# Designing a minibinder for adenosylcobinamide kinase

The target is adenosylcobinamide kinase from Bacillaceae, an enzyme of vitamin B12 biosynthesis. Its site combines a loop, a helical face and neighboring strands. All structures and outcomes here come from computation, not experiment.

Target sequence: MHFVTGGAYNGKGEWVEKQYGIHRASHFWYSAYRSSSPPEVEKFTDIDGVIVWEGIEYWVKDVLTYSGEEEIQQRVQQLLVDFAAWENSRRTRKVILIGTDITKGIVPVEEKDRLLRDVCGRVYQKMAKQATQMDIIWYGIAQKIK

Starting binder: SEEEKAEKILQIMEIYAEEDLEDYRELLEEKGFSAEEIMEFIEYDIKYKFNFYLIIAELSNYSEENIEKVKELIEEIEEELKEFVKELDEEYNR

Modelled complex:
């Protein structure tokens, strides 16, 4: 898996599109900004290519409106297991995870925003552990850190 | 190389810490926060924001030497942010 983070509007999606040649390849692009559902890899048992899940911070925010961190962490753990199994079954498969940079700026004053950042941080640690590649898009330039 | 990755992490941490100075100055001088409240915010960010980079370095199997560089920089950042706020508070309340 490839985990990509960076500031909002820093070209994370555009960088991923170029890096993987999305315009010329088989792909499925899931955006939490448009849909509450994560990628369902069981729908892709016969498909090769790239699955992108973007807006992970927004998905966390959305789940926090009706549940808590424990559910989020359980769902993330299961999704990462399923993504790894799907990706590793064929050499032509790749899962790409995209979330906003949670390490830019100081601690939020509002407790709700602070909780969101902290929950995202623990989600991102799980994703970074599972990922074989990690990049931070920093001022429009990709910085490979894993 | 691992050295290049470690250098990138250290550079990002240094620049984010430098950017945080302006945010803390604003909290103290413009938003009415006490220096003690800001010290608590700094400690929180050391634990949950800057420590994220140490966790990533460990998860990426960086060498003990490079992990130590990240740890040392986190300690330096905490000291520098706290000293900056302390000096501002003394100047502001003089």

The 94-residue binder meets the site mainly through helices 1 and 2. Residues numbered above 100 belong to the target, and all others named here belong to the binder. Each round tests substitutions on the parent, the best design so far, which stays in place unless a variant beats it.

## The target's loop and strands

Round 1: Is the Y53F variant a stronger binder?

Prediction: No, it is weaker. Y53, in helix 2, packs against T103 and hydrogen-bonds to it. Phenylalanine keeps the packing but lacks the hydroxyl, whose bond probably helps seat the binder. I12 and Y16 also lose contact with W138.

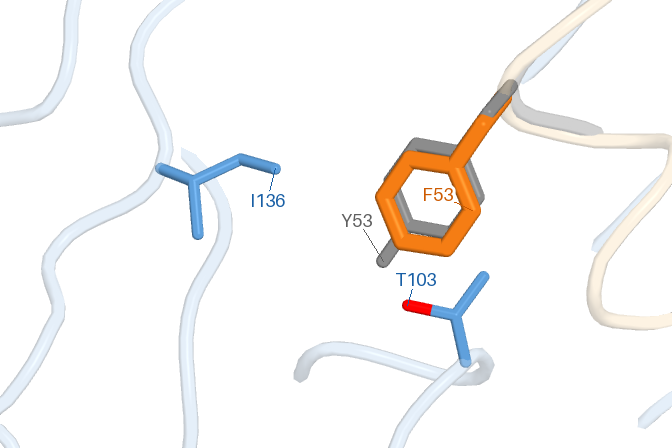
Y53F beside T103 and I136, with the old side chain gray, the new one orange and target residues blue. The close-ups each come from a single predicted structure, whose polar contacts are dashed; only those that persist from model to model count as bonds in the text.

Round 2: Should K8T bind worse than the parent?

Prediction: No, about the same. Threonine rests against Q143 as the helix 1 lysine does, though I12 loses touch with that residue. Lysine's length and charge seem dispensable here.

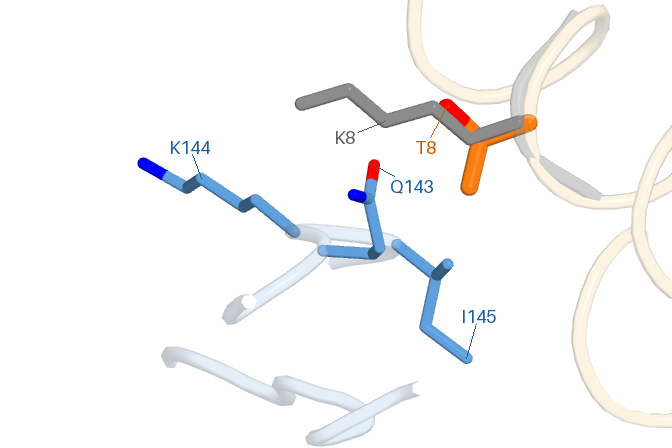
K8T with target Q143, K144 and I145.

## Around I106 and V107

Round 3: Does I15M+L27F+F41L reduce binding?

Prediction: Yes, sharply. In the parent, I15 and L27 of helix 1 cover W138 and I106, and F41 of helix 2 covers V107. The replacements are all hydrophobic, so shape may be the problem, but the variant cannot be placed reliably and the cause stays open.

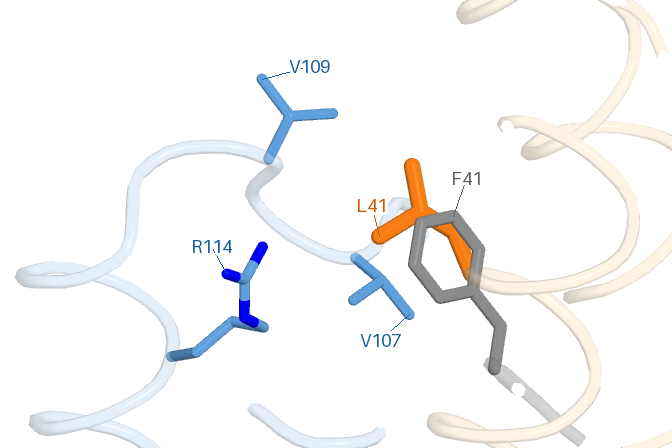
F41L with target V107, V109 and R114.

Round 4: Would F41V+D45N+Y62F bind more weakly or more strongly?

Prediction: Much more weakly, most likely. The short V41 only grazes V107 and V109. Neutral N45, in helix 2, keeps its packing and its hydrogen bond to the V107 backbone but gives up the R117 salt bridge. F62, in a binder loop, lacks the hydroxyl to bond with the I145 backbone. Any of these losses could contribute.

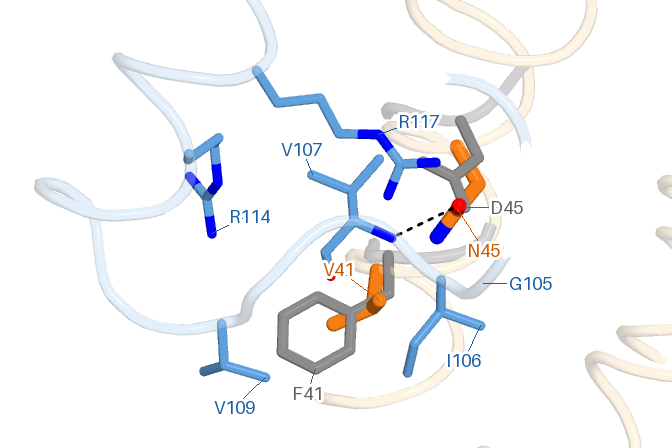
D45N and F41V near target I106, V107, V109 and R117.

Round 5: Does D23E help or harm binding?

Prediction: Neither, really. Both acids lie against I106 from helix 1, and glutamate's extra carbon brings no new partner.

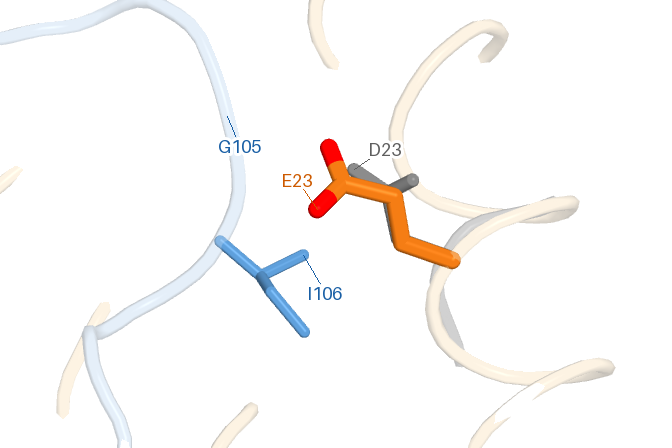
D23E beside target G105 and I106.

Round 6: Is I15L+F41L+Y48Q a stronger binder?

Prediction: No, weaker. The leucines preserve packing on W138 and V107, while Q48 in helix 2 only brushes D118, much as tyrosine does. Elsewhere Y53 gains contact with I136, but I12 and Y16 leave W138, and K49 approaches the similarly positive R117. These shifts may explain the decline, though no single substitution can be blamed.

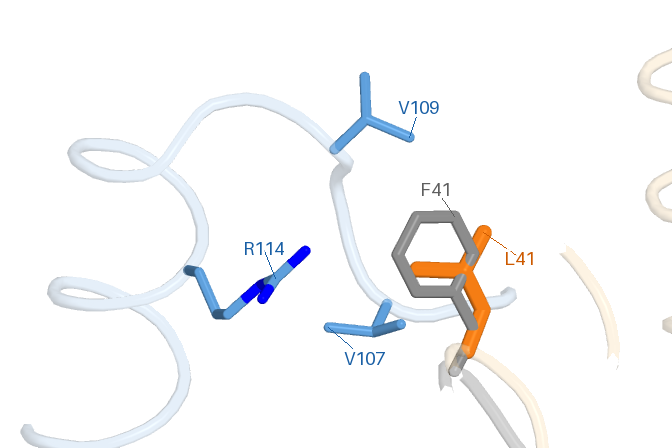
F41L near target V107, V109 and R114.

## The helical face and the rim at K104

Round 7: Should K8Y+E19D+F52D bind worse than the parent?

Prediction: Yes, far worse, with no dependable binding arrangement. In the parent, K8 touches Q143, and E19 of helix 1 forms a salt bridge with K104 and a hydrogen bond with Y139. F52 of helix 2 nestles against T103, Y124 and Q125. Shortening the acid and putting a charge in that packed spot are both plausible costs.

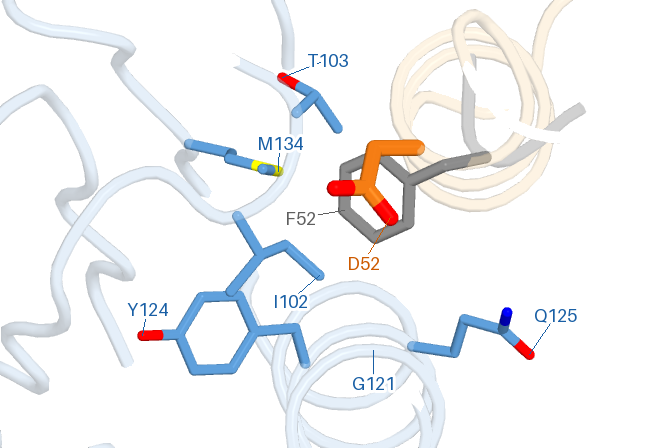
F52D, laid onto the parent's pose, with target T103, Y124, Q125 and M134.

Round 8: Does Y48S reduce binding?

Prediction: No, it increases it. The bulky tyrosine makes only glancing contact with D118 and R122, whereas serine hydrogen-bonds to R117. A small polar group apparently suits this charged patch better. Y48S is carried forward into the new parent.

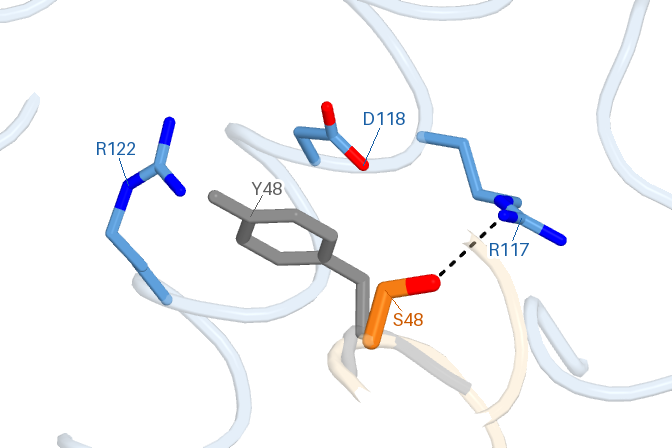
Y48S with target R117, D118 and R122.

Round 9: Would Y16N+E19L+L59W bind more weakly or more strongly?

Prediction: More weakly, most likely. Y16, in helix 1, hydrogen-bonds to D101 and packs against it, T103, K104 and W138, while asparagine scarcely reaches T103. Leucine at 19 cannot replace the polar links to K104 and Y139. W59, late in helix 2, keeps K129 contact and adds a backbone hydrogen bond to K146, apparently too little to compensate.

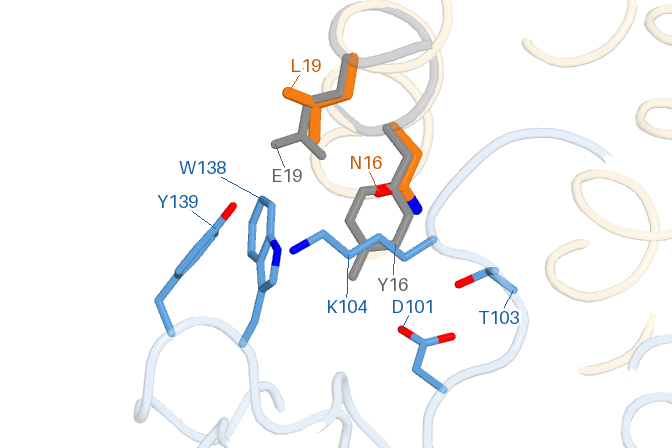
Y16N and E19L with target D101, T103, K104, W138 and Y139.

Round 10: Does E19D+S48T+F52A help or harm binding?

Prediction: It harms it greatly. T48 retains the R117 hydrogen bond, which casts suspicion on the other substitutions. D19 seems too short for the links to K104 and Y139, and A52 abandons the ring's packing on T103, Y124 and Q125. I12 and Y16 lose some packing too.

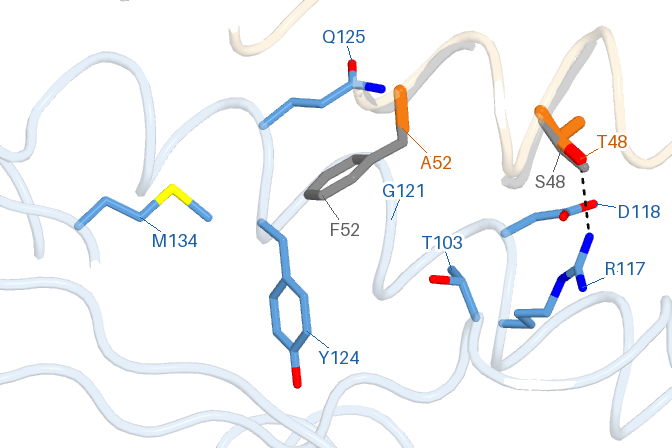
F52A and S48T near target T103, R117, Y124 and Q125.

Round 11: Is Y16V+E19D+S60W a stronger binder?

Prediction: No, it is far weaker. V16 loses the D101 hydrogen bond and most of its packing, and D19 again loses the salt bridge. At the end of helix 2, W60 extends serine's K146 contact to A128, M134 and I145 and bonds to the A128 backbone. Meanwhile S48 releases R117 and F52 leaves T103, so the added surface does not appear to offset the losses.

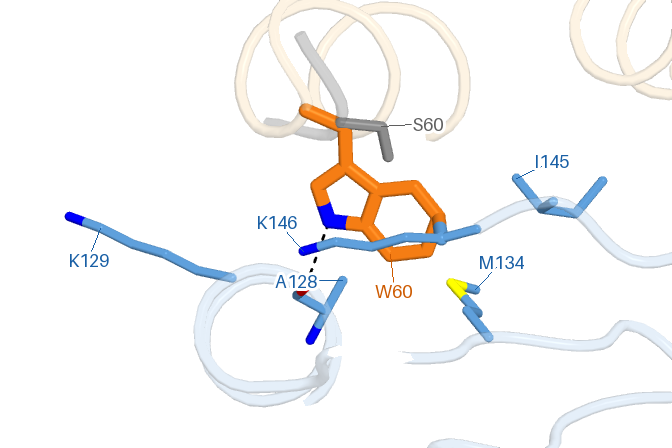
S60W with target A128, M134, I145 and K146.

## Between T103 and I136

Round 12: Should I12M+D45N+Y53L bind worse than the parent?

Prediction: Yes, worse. M12, in helix 1, keeps I136 and W138 but loses Q143. N45 trades its salt bridge and loop contacts for a hydrogen bond to R117. L53 leaves T103, and Y16 leaves D101 and T103. Y44 gains contacts with R114 and R117, but the looser grip on the loop probably matters more.

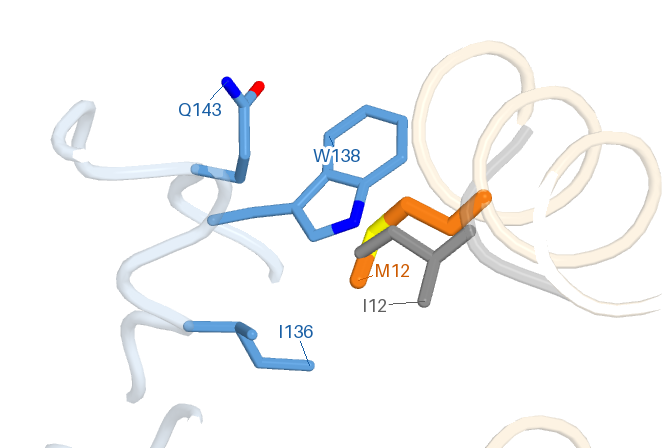
I12M with target I136, W138 and Q143.

Round 13: Does F41M+Y53L+S60A reduce binding?

Prediction: Yes, severely. M41 still meets V107 and A60 still meets K146. L53 gives up both packing and hydrogen bonding with T103, making it the likeliest suspect, although Y16 and Y44 also shed contacts.

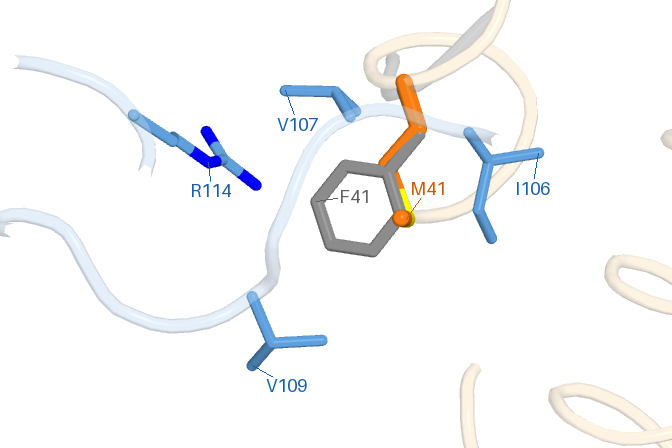
F41M near target I106, V107, V109 and R114.

Round 14: Would Y53L alone bind more weakly or more strongly?

Prediction: Much more weakly, most likely. Leucine only skims T103, I136 and I145, and K49 loses its bond to the T103 backbone while nearing R117. Together with Y53F, this suggests that both ring and hydroxyl matter. The contacts do not clearly explain why round 12, which includes Y53L, suffers less.

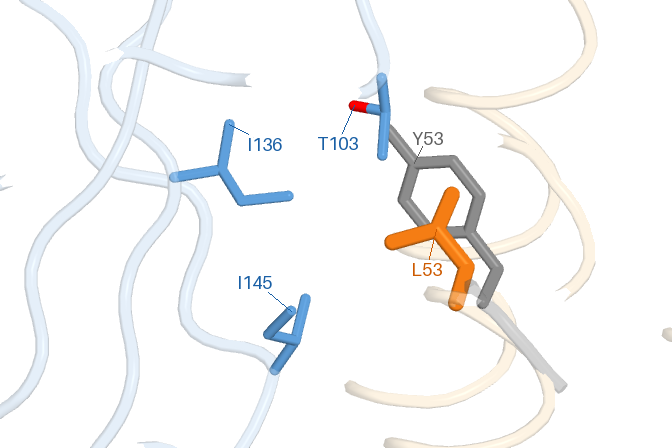
Y53L with target T103, I136 and I145.

## Around A128 and K129

Round 15: Does L59V help or harm binding?

Prediction: Neither, really. Valine keeps leucine's contact with K129 and adds packing on A128 and a backbone hydrogen bond to K146. Why these additions bring no gain is unclear.

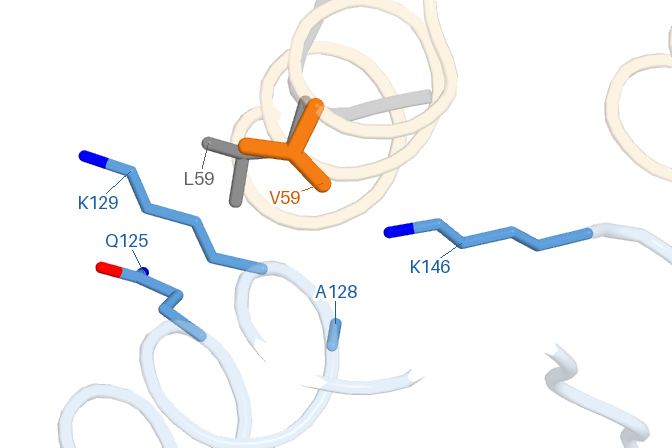
L59V with target Q125, A128, K129 and K146.

Round 16: Is K8G+L59I+S60A a stronger binder?

Prediction: Yes, stronger. I59 spreads from K129 onto Q125 and A128, and A60 keeps the K146 contact. G8 all but leaves Q143, while K5 loses I145 and Y16 loses W138. Isoleucine's broader fit against the target helix may explain the gain, but no variant isolates it. All three substitutions are carried forward.

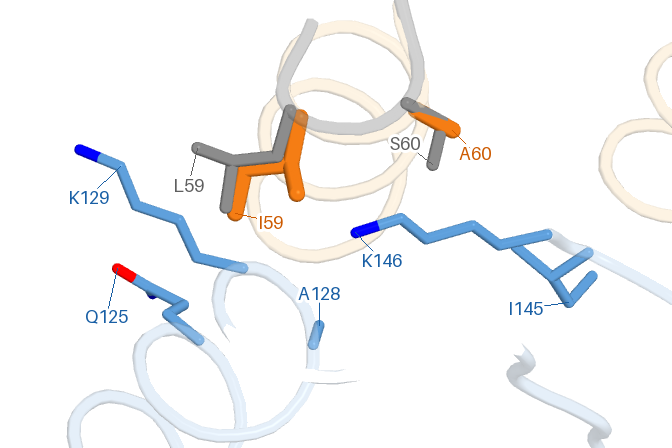
L59I and S60A near target Q125, A128, K129 and K146.

## The whole interface

The best design is the starting binder with K8G+Y48S+L59I+S60A. It is predicted to bind better than the start, and its interface is modelled with confidence.

Final binder: SEEEKAEGILQIMEIYAEEDLEDYRELLEEKGFSAEEIMEFIEYDIKSKFNFYLIIAEIANYSEENIEKVKELIEEIEEELKEFVKELDEEYNR

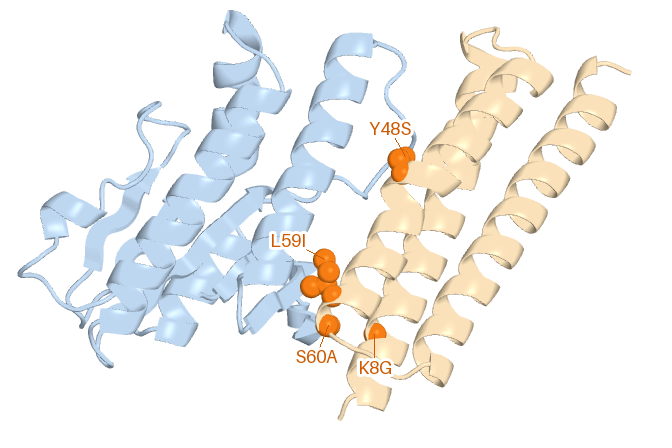
The final complex, with the target pale blue, the binder pale orange and the changed side chains as orange spheres.

What does this target want from a binder?

The predictions favor a firm hold on the loop from D101 to V107. The clearest evidence supports tyrosine at 53, with ring and hydroxyl against T103, and serine at 48, bonding to R117. Combined substitutions suggest keeping tyrosine at 16 for D101, glutamate at 19 to reach K104 and Y139, aspartate at 45 for R117, and phenylalanine at 52 against Y124 and Q125.

Around that center, the favored design packs I12 and I15 on W138, F41 on V107, and I59 on the target helix, with a small residue at 60 and Y62 bonding to the I145 backbone. Positions 8 and 23 tolerate some change. The predictions argue against stripping the hydroxyl or ring from 53 and, less directly, against shrinking 16, 19, 41 or 52 or neutralizing 45. Added bulk at 59 or 60 does not rescue the modelled binding of variants that lose their hold on the loop.